User: The target is subtilisin inhibitor 1 from Pooideae: MSGVDAPGRWAWPELVGVSASLAVPKIKQDRPDVGVQVIPDGTPVPPDFNAERVRVFYDSLQPGAIVTQIPKVG

The starting binder is an antibody Fv: VH: EVQLVESGGGVVQPGRSLRLSCAASGFTFSSYMMHWVRQAPGKGLEWVAVILRGDDRTYYADSVKGRFTISRDNSKSTLYLQMNNLRAEDTAVYYCARLDTSVDPRRFSVRKALDYWGQGTLVTVSS VL: QSVLTQPPSVSAAPGQKVTISCSGSSSNFAKLSISWYQQLPGTAPKLLIYDNNKRPSGIPDRFSGSKSGTSATLGITGLQTGDEADYYCGTLGRGFRTYVFGGGTKLTVL

Where do they meet?

Expert: Mostly on the target's loops. With each chain numbered sequentially, heavy CDR-H2 lies against target Pro13, Glu14, Val16, Ser19, Leu22, Gly64 and Ile66. Heavy CDR-H3 covers target Trp10, Ala11, Pro13, Ile70 and Lys72, while light CDR-L3 reaches target Val16, Gly17, Thr68 and the loop around Asp59. All structures and effects here are computed, by predicting each complex and scoring its interface, and none is measured.

User: What happens with heavy Asp56Asn and light Thr98Ser?

Expert: Neither original residue, in CDR-H2 and CDR-L3 respectively, touches the target steadily. Predicted affinity rises, and this mutant becomes the template for further mutations. The replacements make no steady contact either, so the contacts leave the gain unexplained.

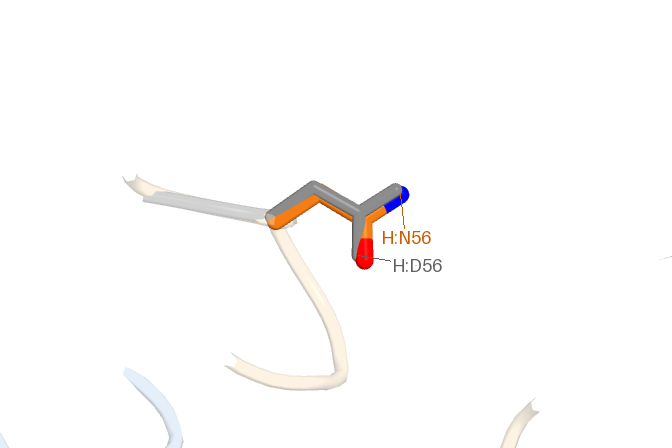
Heavy Asp56Asn, with the old side chain gray and the new orange; target residues, blue in close-ups, are too distant to appear. In every panel, a dashed line is a polar contact in that particular model; some don't hold up in repeat predictions, and the text doesn't count them.

User: And heavy Val103Ile with heavy Phe108Pro, in CDR-H3?

Expert: The valine rests on target Pro13 and Ile70, the phenylalanine on target Ala11, Ile70 and Lys72. Predicted affinity falls sharply, and the antibody cannot be placed reliably. Proline removes an aromatic surface and constrains the backbone, a plausible cause, though the larger isoleucine may contribute.

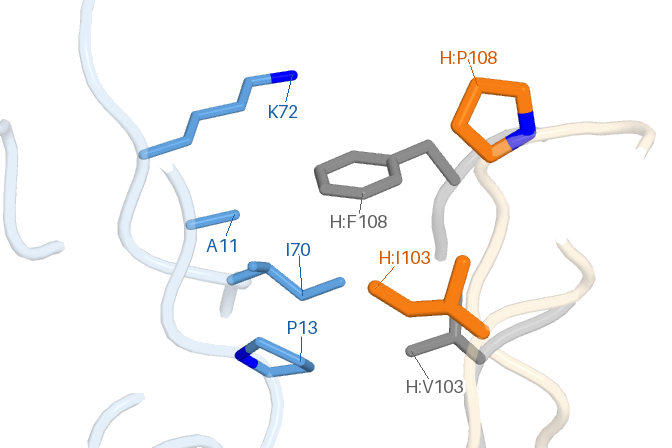
Heavy Val103Ile and Phe108Pro with target Ala11, Pro13, Ile70 and Lys72.

User: What about light Phe96Thr alone?

Expert: This CDR-L3 ring lies against target Val16 and Gly17. Predicted affinity decreases greatly, with no dependable pose. Glycine leaves its backbone open to a flat ring, and threonine is probably too small and polar to cover that patch.

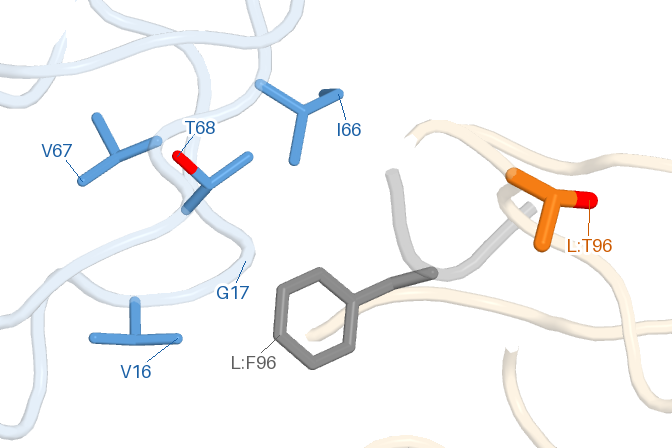
Light Phe96Thr laid onto the template's pose, near target Val16, Gly17 and Thr68.

User: How do heavy Ser109Thr and Val110Trp fare?

Expert: In CDR-H3, the serine grazes target Ile70, and the valine sits against target Val16 and Ile70. Predicted affinity falls steeply. Threonine makes no steady contact, while tryptophan keeps the valine's partners and adds target Gln69. Heavy Arg57 also gains target Ile66, and light Phe96 gains target Thr68. However, heavy Val103 loses target Pro13, and heavy Phe108 loses target Ala11 and Ile70. The bulky indole may lever the rest of its loop away.

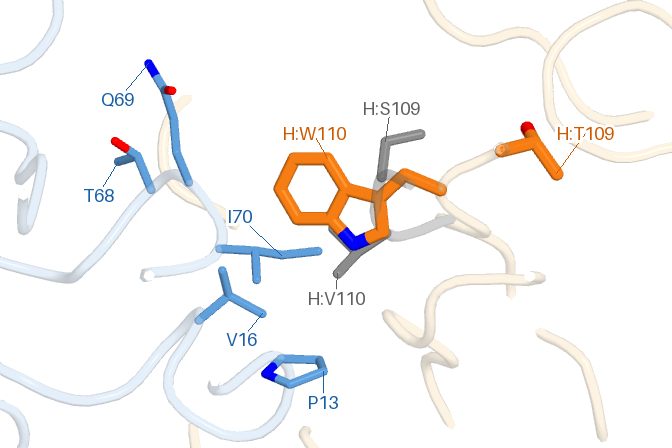
Heavy Ser109Thr and Val110Trp with target Pro13, Val16, Gln69 and Ile70.

User: What of heavy Tyr59Phe with light Asn53Asp?

Expert: The CDR-H2 tyrosine brushes target Pro63 and Ile66, and the CDR-L2 asparagine has no steady contact. Predicted affinity increases, and both mutations join the template. Phenylalanine settles onto target Ile66, as does light Arg97, while the aspartate stays unengaged. Losing the hydroxyl may suit that nonpolar surface, but neither mutation is isolated.

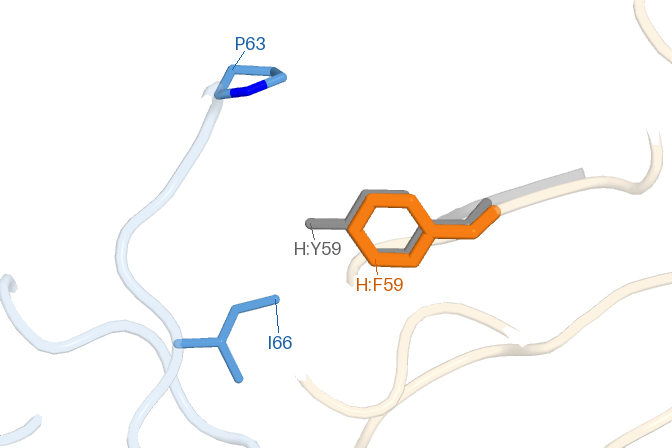
Heavy Tyr59Phe beside target Pro63 and Ile66.

User: And light Arg94Ser with light Arg97His?

Expert: Both CDR-L3 arginines form salt bridges with target Asp59 and lean on target Leu61. Light Arg97 also touches target Ile66 and hydrogen-bonds to the backbone of target Leu61, Pro63 and Gly64. There is a large fall in predicted affinity. Serine only skims target Asp59, and histidine packs against and hydrogen-bonds to target Gln62. These shorter residues probably lack the reach and charge to hold this loop.

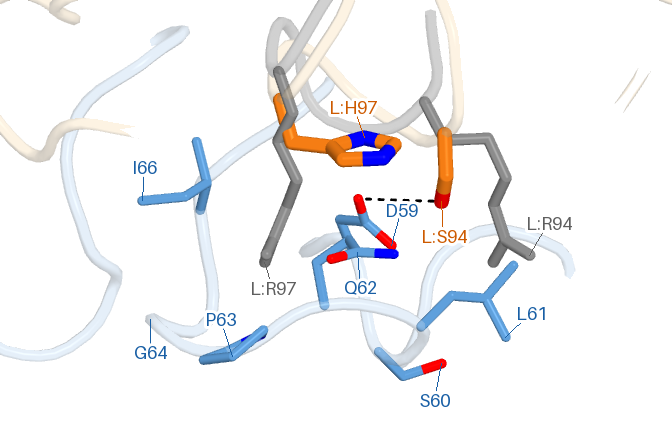
Light Arg94Ser and Arg97His with target Asp59 through Gly64 and Ile66.

User: What does heavy Val110Ile with light Arg97Leu do?

Expert: The valine contacts target Val16 and Ile70, and the arginine holds target Asp59 and the nearby backbone. Predicted affinity decreases sharply, and no reliable pose emerges. Leucine's side chain forms neither salt bridges nor hydrogen bonds, making it the likelier cause, though isoleucine could crowd its site.

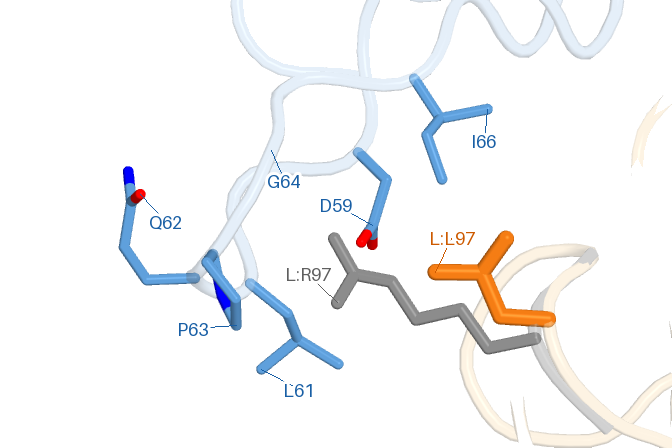
Light Arg97Leu laid onto the template's pose, near target Asp59, Leu61, Pro63 and Gly64.

User: How about heavy Arg53Phe and light Gly95His?

Expert: This CDR-H2 arginine lies on target Glu14 and hydrogen-bonds to the backbone of target Pro13, Glu14 and Val16. The CDR-L3 glycine grazes target Asp59, Ile66 and Thr68. Predicted affinity falls a long way, leaving the placement uncertain. Phenylalanine cannot donate those hydrogen bonds, and histidine may not fit where glycine does.

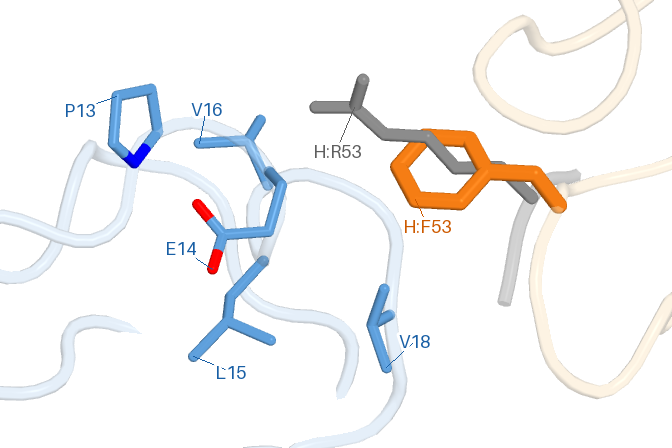
Heavy Arg53Phe laid onto the template's pose, near target Pro13, Glu14 and Val16.

User: And heavy Leu52Ile with heavy Phe108Ile?

Expert: The CDR-H2 leucine meets target Ile66, while the phenylalanine spans target Trp10, Ala11, Ile70 and Lys72. Predicted affinity decreases greatly, without a trustworthy pose. Both positions stay hydrophobic, which suggests a problem of shape at one or both.

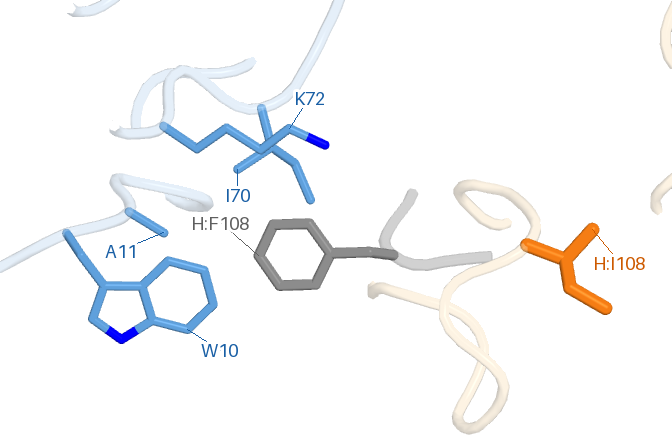
Heavy Phe108Ile laid onto the template's pose, near target Trp10, Ala11, Ile70 and Lys72.

User: What follows from heavy Asp55Arg with light Arg94Gly?

Expert: The CDR-H2 aspartate hydrogen-bonds to target Ser19 and touches target Leu22, and the arginine engages target Asp59 and Leu61. Predicted affinity falls heavily, and the pose is unresolved. Swapping a short acceptor for a long cation probably disrupts the serine bond, while glycine removes a side chain entirely. Either could be responsible.

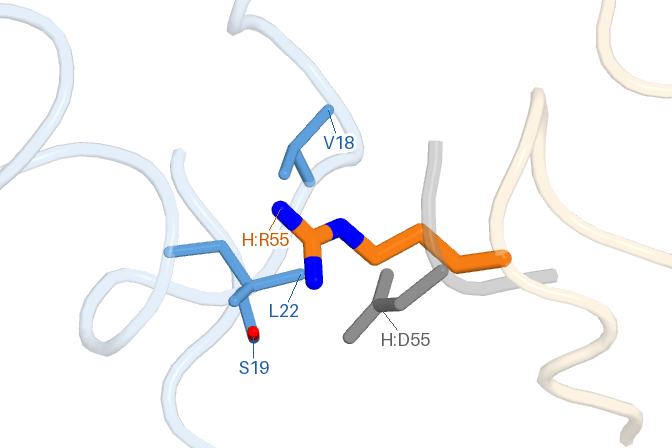
Heavy Asp55Arg laid onto the template's pose, near target Val18, Ser19 and Leu22.

User: What does heavy Leu52Ile do by itself?

Expert: The leucine's partner is target Ile66. Predicted affinity decreases steeply. Isoleucine still reaches that partner, while heavy Arg53 gains target Val18 and heavy Val103 loses target Ile70. These modest shifts hardly explain the size of the effect, though branching nearer the backbone may disturb the fit. The earlier paired loss therefore cannot simply be blamed on heavy Phe108Ile.

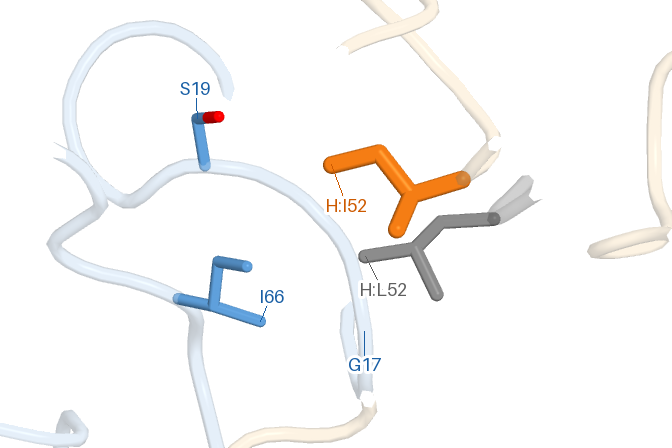
Heavy Leu52Ile with target Gly17, Ser19 and Ile66.

User: And light Arg94Asn with light Gly95Glu?

Expert: The arginine pairs with target Asp59 and rests on target Leu61, and the glycine skims target Asp59, Ile66 and Thr68. Predicted affinity falls. Asparagine has no steady contact, while glutamate presses against target Asp59 and Thr68 and comes near target Asp41. Removing a positive charge and adding a negative one probably suits this acidic area poorly.

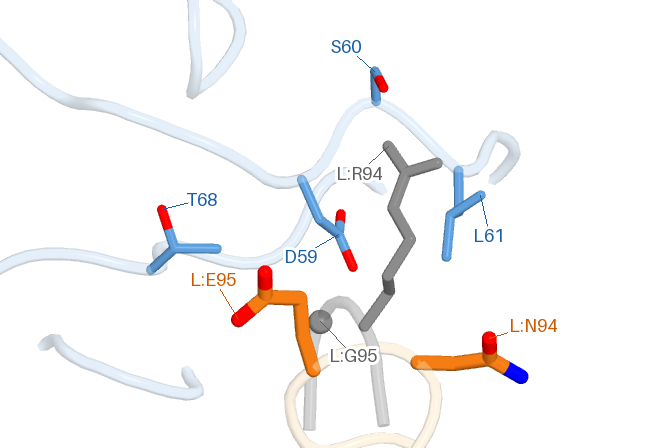
Light Arg94Asn and Gly95Glu with target Asp59, Ser60, Leu61 and Thr68.

User: What about heavy Leu52Ala with light Arg97Gly?

Expert: Both original residues touch target Ile66, and the arginine also bonds to target Asp59 and the loop backbone. The decrease in predicted affinity is large, and no pose is dependable. The truncations presumably strip away packing and polar bonds together.

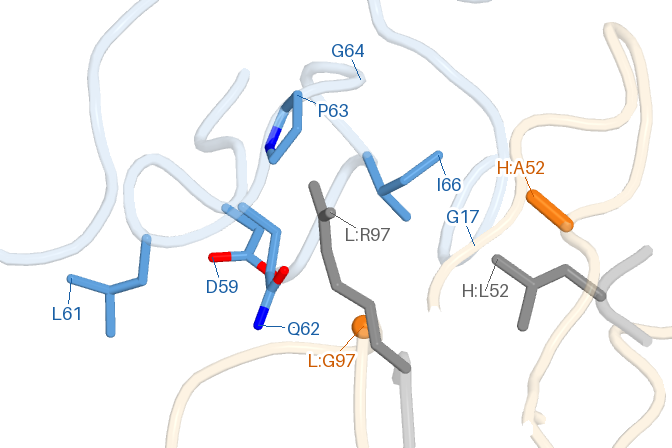
Heavy Leu52Ala and light Arg97Gly with target Gly17, Asp59, Leu61 and Ile66.

User: How does heavy Gly54Phe with light Arg97Tyr compare?

Expert: The CDR-H2 glycine just reaches target Val18, and the arginine grips the loop bearing target Asp59. Predicted affinity falls far below the template's, with no reliable placement. Tyrosine cannot replace the salt bridge, and a ring in place of glycine may strain CDR-H2.

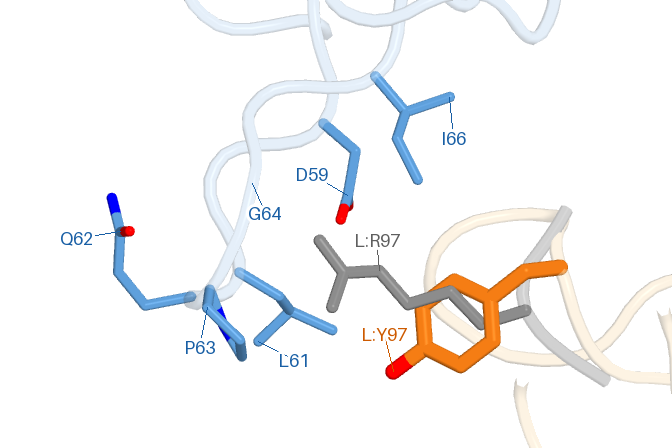
Light Arg97Tyr laid onto the template's pose, near target Asp59, Leu61, Pro63 and Gly64.

User: And heavy Val110Arg with light Arg97Gln?

Expert: The valine covers target Val16 and Ile70, and light Arg97 bonds to target Asp59 and the neighbouring backbone. Predicted affinity decreases sharply, and the arrangement is uncertain. Glutamine can donate hydrogen bonds but lacks charge, while the new arginine would bring charge to a nonpolar patch. Both may cost something.

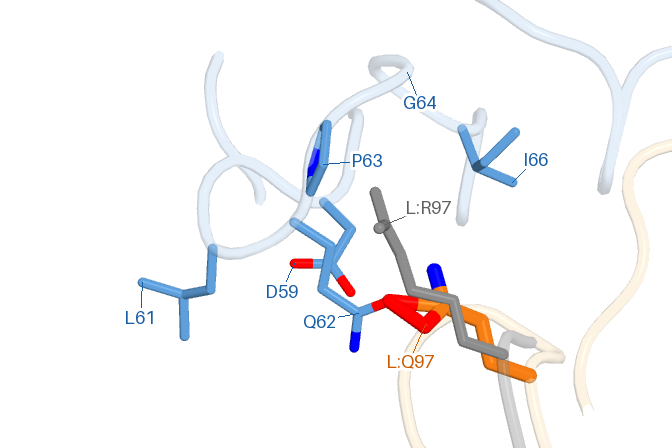
Light Arg97Gln with target Asp59, Leu61, Pro63 and Gly64.

User: What happens with heavy Arg57Ile?

Expert: This CDR-H2 arginine hydrogen-bonds to the backbone of target Pro63. Predicted affinity decreases. Isoleucine merely brushes target Ser19, Gly64 and Ile66, and light Arg97 loses its packing against target Ile66. Glancing contacts apparently cannot make up for the hydrogen bond.

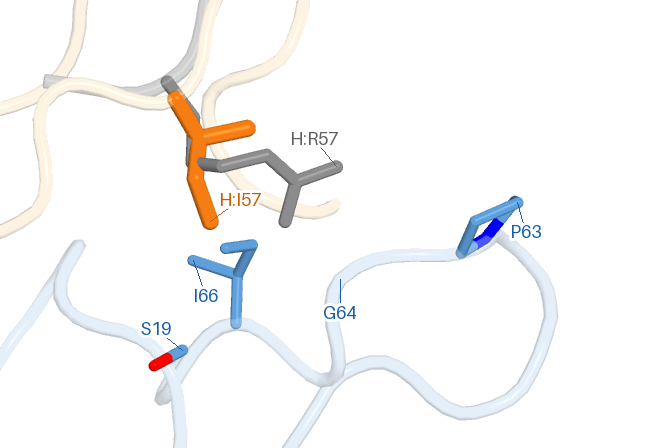
Heavy Arg57Ile with target Ser19, Pro63, Gly64 and Ile66.

User: And heavy Ala113Tyr?

Expert: This CDR-H3 alanine has no steady target contact. Predicted affinity rises, and the mutant becomes the template. Tyrosine makes no steady contact either, while light Arg94 loses its salt bridge with target Asp59 and light Arg97 its packing against target Ile66. The contacts do not explain the gain, though the ring might support the loop from within the antibody.

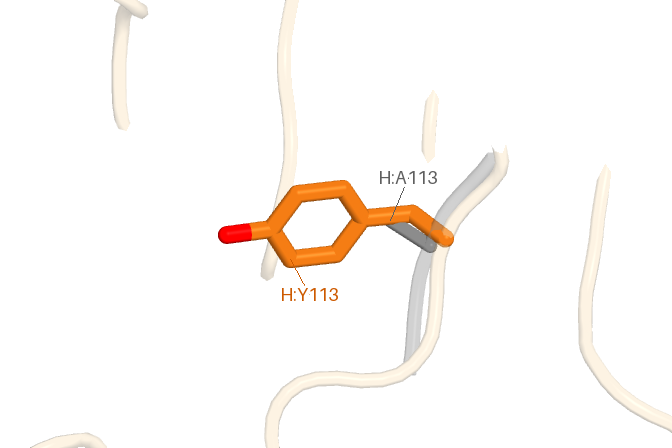
Heavy Ala113Tyr, with no target residue near enough to draw.

User: Which design is best overall?

Expert: The one carrying heavy Asp56Asn, Tyr59Phe and Ala113Tyr with light Asn53Asp and Thr98Ser. Its predicted affinity is far above the starting antibody's, and its interface is modelled with confidence.

Its sequence is: VH: EVQLVESGGGVVQPGRSLRLSCAASGFTFSSYMMHWVRQAPGKGLEWVAVILRGDNRTFYADSVKGRFTISRDNSKSTLYLQMNNLRAEDTAVYYCARLDTSVDPRRFSVRKYLDYWGQGTLVTVSS VL: QSVLTQPPSVSAAPGQKVTISCSGSSSNFAKLSISWYQQLPGTAPKLLIYDNDKRPSGIPDRFSGSKSGTSATLGITGLQTGDEADYYCGTLGRGFRSYVFGGGTKLTVL

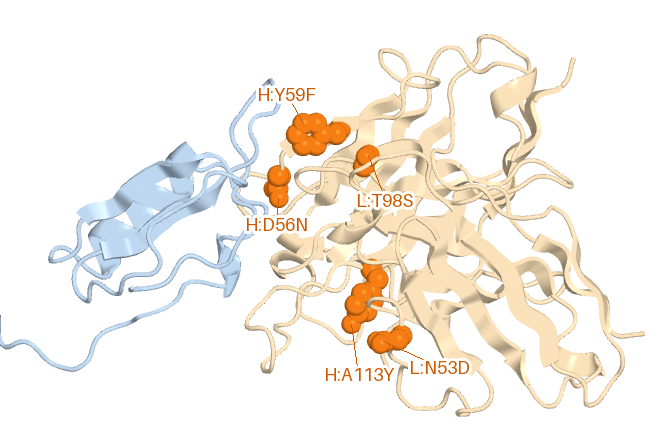
The final complex, with the target pale blue, the binder pale orange and side chains that differ from the start as orange spheres.

User: So what does this target want from a binder?

Expert: The predictions favor arginines that reach the target's backbone: heavy Arg53 at target Pro13, Glu14 and Val16, heavy Arg57 at target Pro63, and light Arg97 at target Leu61, Pro63 and Gly64, with a salt bridge to target Asp59. They also favor keeping heavy Asp55 by target Ser19 and light Arg94 on target Leu61, although that arginine's salt bridge appears dispensable. Of these, only heavy Arg57 is mutated alone, so the others are less certain.

On the nonpolar surfaces, they favor closely fitting shapes: light Phe96 on target Val16 and heavy Leu52 on target Ile66, both supported by single mutations. Paired mutations suggest keeping heavy Phe59 on target Ile66, and an aromatic heavy Phe108 and compact heavy Val110 around target Ile70.

They disfavor bulk or charge at heavy 110, even an isomer swap at heavy 52, and a less positive CDR-L3 near target Asp59. The predicted gains come from positions at or beyond the edge of the interface, with the central side chains retained.